Client: The target is a MafI family immunity protein from Streptomyces erythrochromogenes: MTVDRETLQAGWNQTRGHLEAARNHLAGLPHVDLSATLEFLEYNELELAFDCLAELGGDLDLPLGFWEHLDRAAREMRLYSDALHKPHLTAADLCRRHIAAASEQE

The starting design is an 85-residue minibinder: GIVNIDKDVEIEKHEMPKGHLLFDFEIEGNLFRVVVHIEKEFGIKRLEYIELRILDAAELTPEIFKRVERIIEKVREYVEKEYLQ

Co-folded model of the target and the binder:
Amino acid sequence: MTVDRETLQAGWNQTRGHLEAARNHLAGLPHVDLSATLEFLEYNELELAFDCLAELGGDLDLPLGFWEHLDRAAREMRLYSDALHKPHLTAADLCRRHIAAASEQE
Amino acid sequence: GIVNIDKDVEIEKHEMPKGHLLFDFEIEGNLFRVVVHIEKEFGIKRLEYIELRILDAAELTPEIFKRVERIIEKVREYVEKEYLQ
């Protein structure tokens, strides 16, 4: 059975929205290079855009909202459940750790 | 740009950041992309992974996937020749 085209496009649009919201947390920060992220988003390579954002965020002190958007995107792209030997494992693990750390605050 | 990887299927290559290449092609209304990641370690380039994306689907059949598998192998050979030499 093939994937429904309308459902596939709706999923990509929602995931892209989360990635763009995360990217907005990085807009205007000095010495942050978003060129790779923007190019992957332009080509609808959402998993690679996620990787770029997670790596950039790992070196910064960003609010939880940044990681919450990345977490939503990761869930929609199933990066947590199908991650064994996947190229996105490091970025997904970083995102999950930031979410878990926030949840353990009183 | 268009690359001569397969005689029957037109394949468009895009050079992407962070050592990635995209190879887009269409078979019988289905749009595919092969993503290649070339990693450079200690001055040596090597192919880290090749991954298939389905960008748009019409009717997917086992015969179409066999054609896709052959294209993936030709992409690997092209990358080894043009990027890893």

How does it sit?

Consultant: All structures and binding outcomes here come from computation, not measurement. The binder lays a sheet against the target's helices. Its His14, Met16, Pro17, His20 and Leu22 cover a patch around target Phe40 and Tyr43. Binder Arg33 forms a salt bridge with target Glu45, and binder Arg53 with target Glu45 and Glu47. This design is our first reference, the best so far, on which variants are built.

Client: What about M16F, V35L and E51R? Met16 rests on target Glu39, Phe40 and Tyr43, Val35 grazes target Glu45 and Leu48, and Glu51 sits near the like-charged target Glu47.

Consultant: That variant comes out far behind in the prediction. Phe16 adds target Glu45, Leu35 meets target Leu48, and Arg51 makes only glancing contacts. Binder His20 loses target Phe40, so the added bulk may disturb the fit.

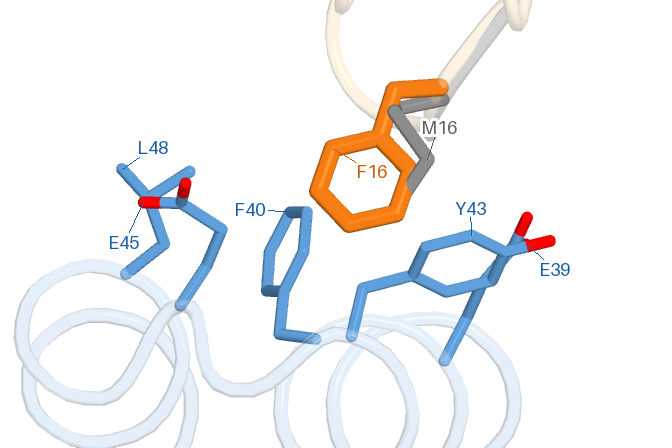
M16F, with the old side chain gray, the new one orange, and target Glu39, Phe40, Tyr43, Glu45 and Leu48 blue. Here and below, any dashes link polar atoms that lie close in one sampled model; a bond that most other predictions lack is treated as absent in the text.

Client: And M16A, K18L and R33Q? Met16 covers the aromatic patch, Lys18 touches target Ala36 and Cys52, and Arg33 supplements its salt bridge with a hydrogen bond to target Tyr43's backbone.

Consultant: These are predicted to diminish binding sharply, and no reliable pose emerges. Removing packing and two positive charges beside an acidic surface is a plausible cause.

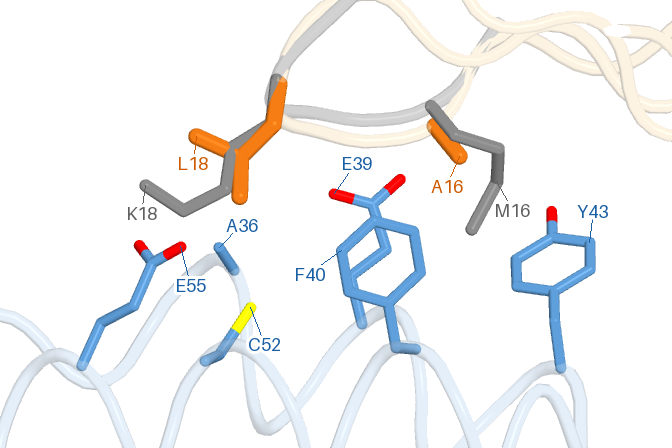
K18L and M16A overlaid on the earlier pose, with target Ala36, Phe40, Tyr43 and Cys52.

Client: What does H20N do alone? His20, on the second strand, lies against target Phe40 and Leu48.

Consultant: The prediction is essentially level, so the reference stays. Asn20 keeps only Leu48, while binder Glu51 gains a hydrogen bond to target His88 and binder Ala58 loses one to target Thr2. Gains and losses may cancel.

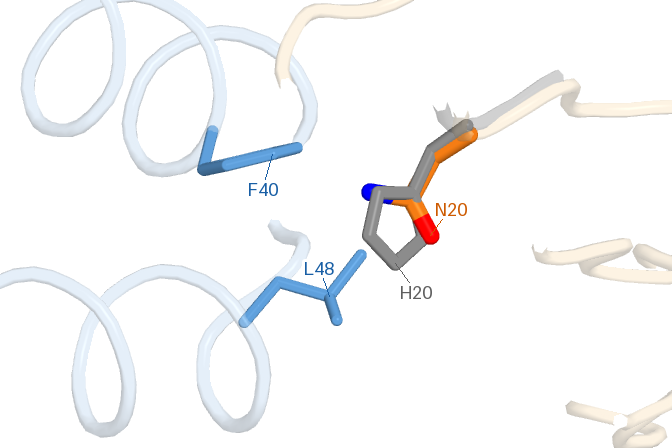
H20N beside target Phe40 and Leu48.

Client: How about E48D, Y49W and I54L, on the fourth strand? Glu48 has no steady contact, Tyr49 touches target Pro87, and Ile54 brushes target Trp12.

Consultant: This variant comes out ahead in the prediction and becomes the reference. Trp49 spans target Leu48 and Pro87, while the other two substitutions add no contacts. The larger ring probably covers more nonpolar surface, though its effect is not isolated.

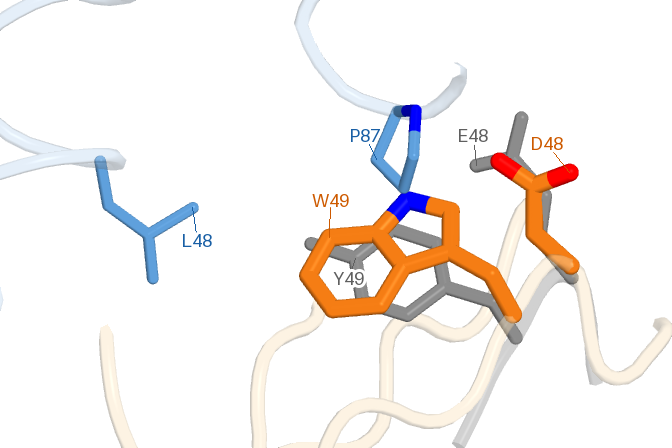
Y49W and E48D with target Leu48 and Pro87.

Client: What of H14I, R33Y and V35W? His14 leans on target Tyr43, Arg33 holds target Tyr43 and Glu45, and Val35 just reaches target Glu45 and Leu48.

Consultant: Predicted binding diminishes greatly, with no dependable placement of the binder. Tyrosine cannot replace the salt bridge, and tryptophan may crowd the interface.

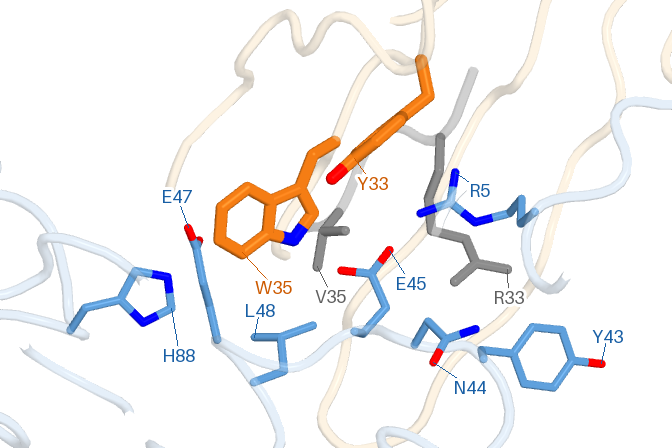
R33Y and V35W with target Tyr43, Glu45, Glu47 and Leu48.

Client: And V68I? Val68 is in the binder's helix, without lasting target contact.

Consultant: It is predicted to boost binding and is carried forward. Ile68 has no steady contact either, and binder Arg53 loses its salt bridge to target Glu47, so the contacts do not explain the gain.

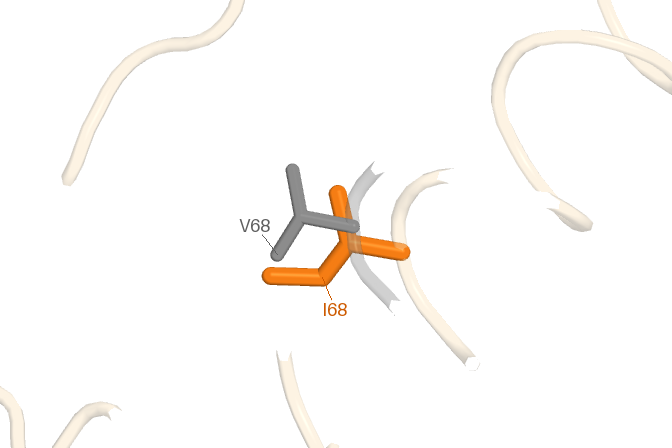
V68I, with no target residue near enough to draw.

Client: What happens with R33M, L54F and L55Y? Arg33 bonds to target Tyr43 and Glu45, and both leucines skim target Trp12.

Consultant: The variant falls far behind in the prediction. The pose shifts, and although Tyr55 settles on Trp12, Phe54 has no stable partner and Met33 loses both polar bonds. Methionine's lack of charge may be the main cost.

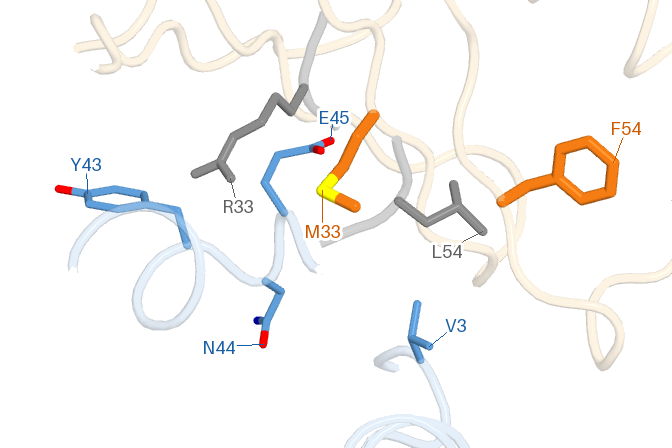
R33M and L54F with target Val3, Tyr43, Asn44 and Glu45.

Client: How do K13V, H20N and I71V fare? Only His20 has steady contacts, with target Phe40 and Leu48.

Consultant: They come out ahead in the prediction, and all three enter the reference. Asn20 keeps Leu48. Binder Trp49 and Glu51 now rest on target His88, with Glu51 hydrogen-bonding to it and no longer close to target Glu47. Since H20N alone is neutral in the starting design, the valines or the intervening substitutions may contribute.

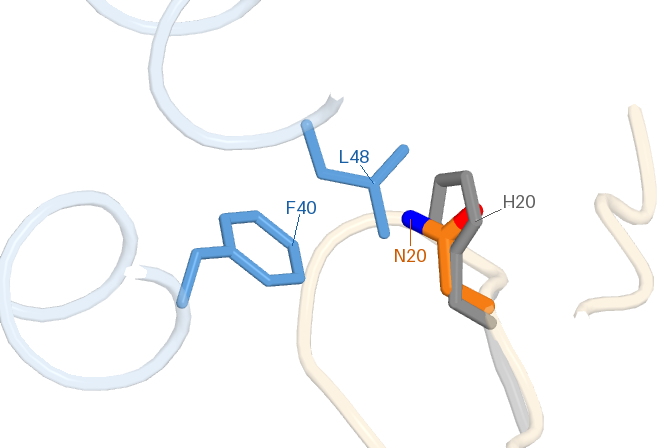
H20N with target Phe40 and Leu48.

Client: Consider L22E, V35I and E51N. Leu22 lies on target Tyr43 and Glu45, Val35 grazes target Glu45 and Leu48, and Glu51 engages target Pro87 and His88.

Consultant: The prediction puts this far behind, without a trustworthy pose. One likely problem is placing a negative charge where leucine meets target Glu45.

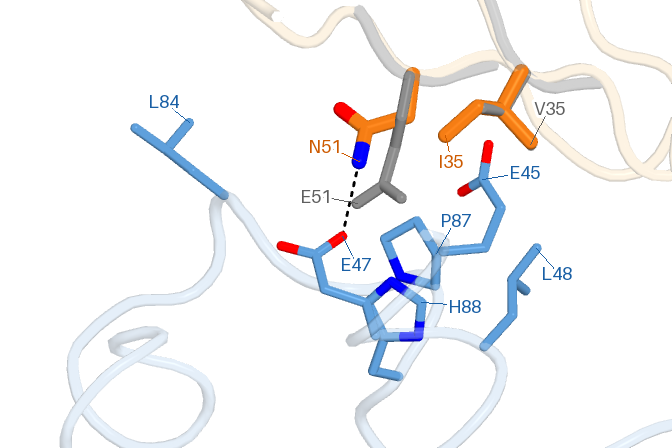
E51N and V35I with target Glu45, Leu48, Pro87 and His88.

Client: What about M16L, W49Y and A58I? Met16 covers target Glu39, Phe40 and Tyr43, Trp49 covers target Leu48, Pro87 and His88, and Ala58 pairs backbones with target Val3.

Consultant: Together they are predicted to diminish binding severely. Ile58 preserves the backbone bond, but Leu16 loses Glu39 and Tyr49 retains only Pro87. Binder Glu51 also lets go of target His88. Shorter reach at positions 16 and 49 could explain it.

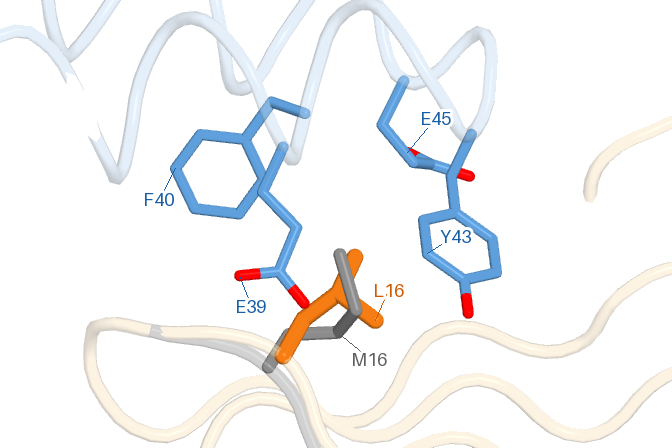
M16L with target Glu39, Phe40, Tyr43 and Glu45.

Client: And E51N by itself? Glu51 touches target Pro87 and hydrogen-bonds to target His88.

Consultant: It comes out behind in the prediction. Asn51 only brushes Pro87, and binder Trp49 loses His88 too. Asparagine is probably too short to hold this target loop.

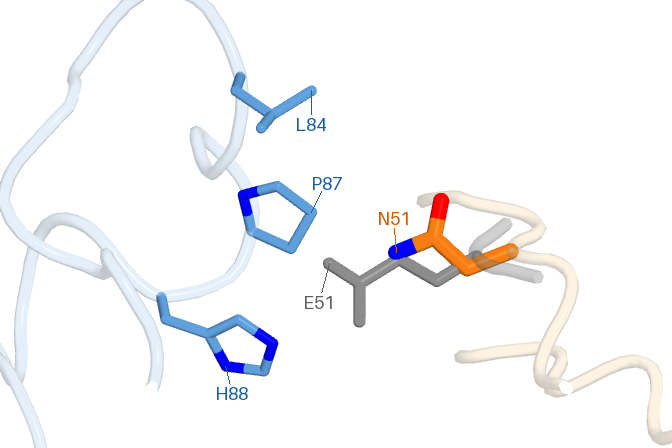
E51N with target Leu84, Pro87 and His88.

Client: What does L60M do? Leu60, on the fifth strand, rests against target Met1 and shares a backbone hydrogen bond with it.

Consultant: The substitution is predicted to diminish binding. Met60 hardly reaches Met1, and the backbone bond between binder Ala58 and target Val3 disappears. Leucine's branched shape may steady this strand pairing better than flexible methionine.

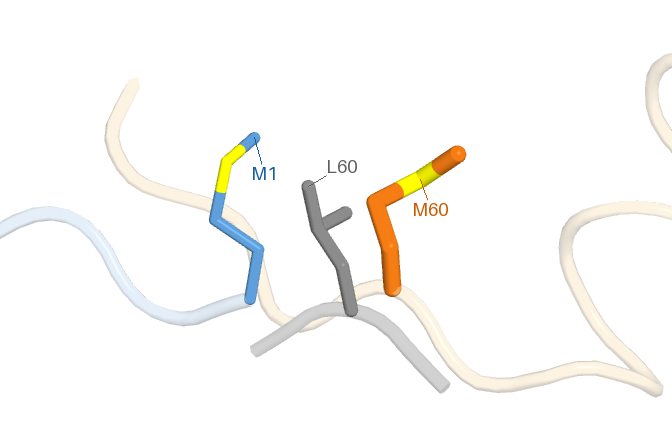
L60M beside target Met1.

Client: How about R33F alone, replacing the arginine bonded to target Glu45 and the backbone of target Tyr43?

Consultant: It lands far behind in the prediction, and the pose becomes uncertain. This isolates position 33: phenylalanine offers neither charge nor a side-chain hydrogen bond donor, which suggests that arginine's polar bonds anchor the interface.

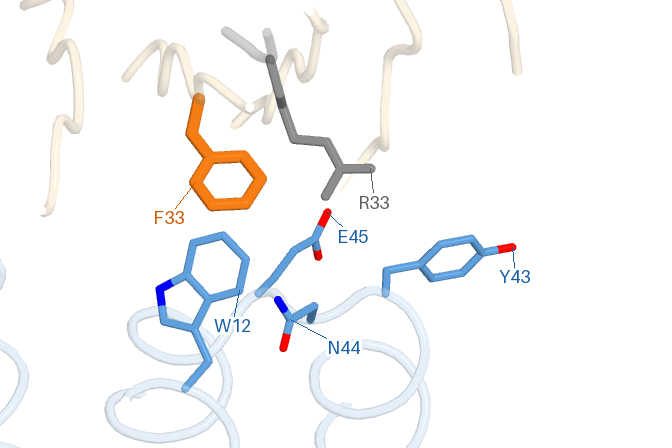
R33F with target Trp12, Tyr43, Asn44 and Glu45.

Client: And E51D, L54F and A57L? Glu51 meets target Pro87 and His88, Leu54 now touches target Val3, and Ala57 sits against target Asp4 and Arg5.

Consultant: Modelled binding diminishes steeply. The binder shifts, and Phe54 finds target Trp12, but Asp51 and Leu57 lack steady contacts and binder Trp49 loses its packing. Reaching Trp12 apparently cannot offset releasing the target loop.

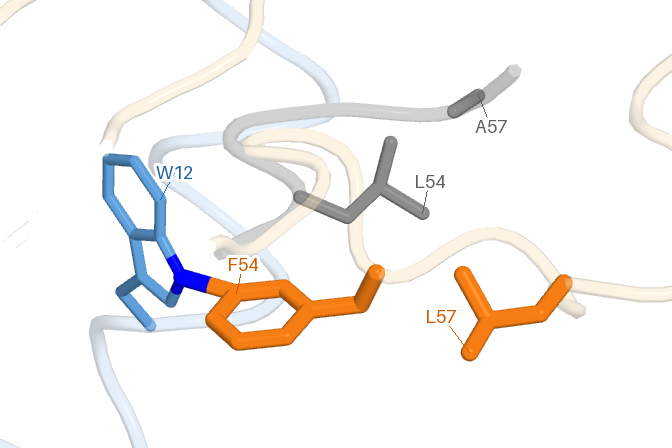
L54F and A57L with target Trp12, the old binder overlaid on the new pose.

Client: What of L22R, V35I and L55N? Leu22 covers target Tyr43 and Glu45, Val35 skims target Glu45 and Leu48, and Leu55 brushes target Trp12.

Consultant: This variant comes out far behind in the prediction, with no convincing pose. Variants with either charge at position 22 fare poorly, suggesting a need for nonpolar packing, though both also carry V35I.

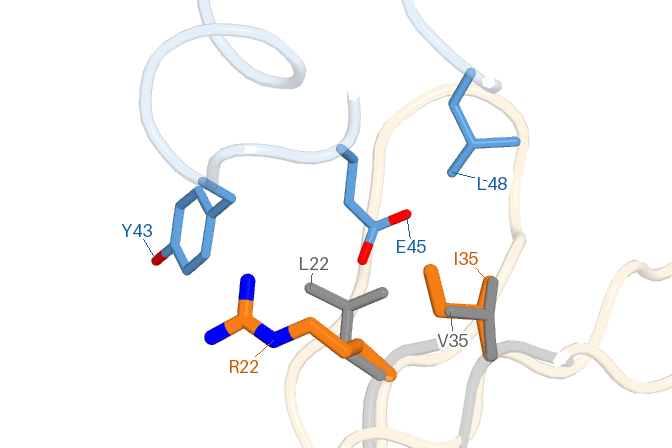
L22R and V35I overlaid on the earlier pose, with target Tyr43, Glu45 and Leu48.

Client: How do W49Y, E51R and E59N fare? Trp49 and Glu51 share target Pro87 and His88, Trp49 also covers target Leu48, and Glu59 grazes target Met1 and Thr2.

Consultant: They are predicted to diminish binding greatly. Arg51 forms salt bridges with target Glu45 and Glu47 but leaves His88, Tyr49 keeps only Pro87, and Asn59 has no steady partner. Extra charge pairs seem a poor trade for the loop contacts.

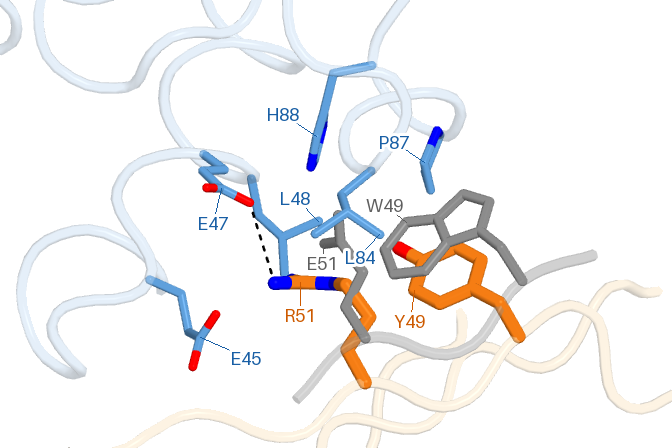
E51R and W49Y with target Glu45, Glu47, Leu48, Pro87 and His88.

Client: Which design is best overall?

Consultant: The one carrying K13V, H20N, E48D, Y49W, I54L, V68I and I71V, which comes out far ahead of the start in the prediction and has a confidently modelled interface: GIVNIDKDVEIEVHEMPKGNLLFDFEIEGNLFRVVVHIEKEFGIKRLDWIELRLLDAAELTPEIFKRIERVIEKVREYVEKEYLQ

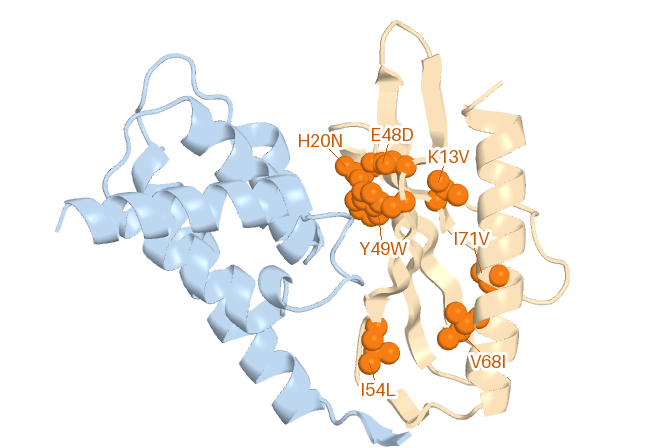
The final complex, with the target pale blue, the binder pale orange and side chains that differ from the start as orange spheres.

Client: So what does this target want from a binder?

Consultant: The predictions favor arginine at binder position 33, bonded to target Glu45 and the backbone of target Tyr43, with binder Arg53 also facing the acidic patch. They favor glutamate at 51, long enough to reach target His88, and leucine at 60, supporting backbone pairing with the target's first residues.

Less directly, since the evidence comes from combined substitutions, they favor nonpolar Met16 and Leu22 on the binder against target Tyr43, and a broad tryptophan at 49 across target Leu48, Pro87 and His88. Binder Ile68 helps without a steady contact. The predictions argue against removing the charge at 33, introducing one at 22, shortening 49 or 51, or giving up the target's His88 loop for extra salt bridges.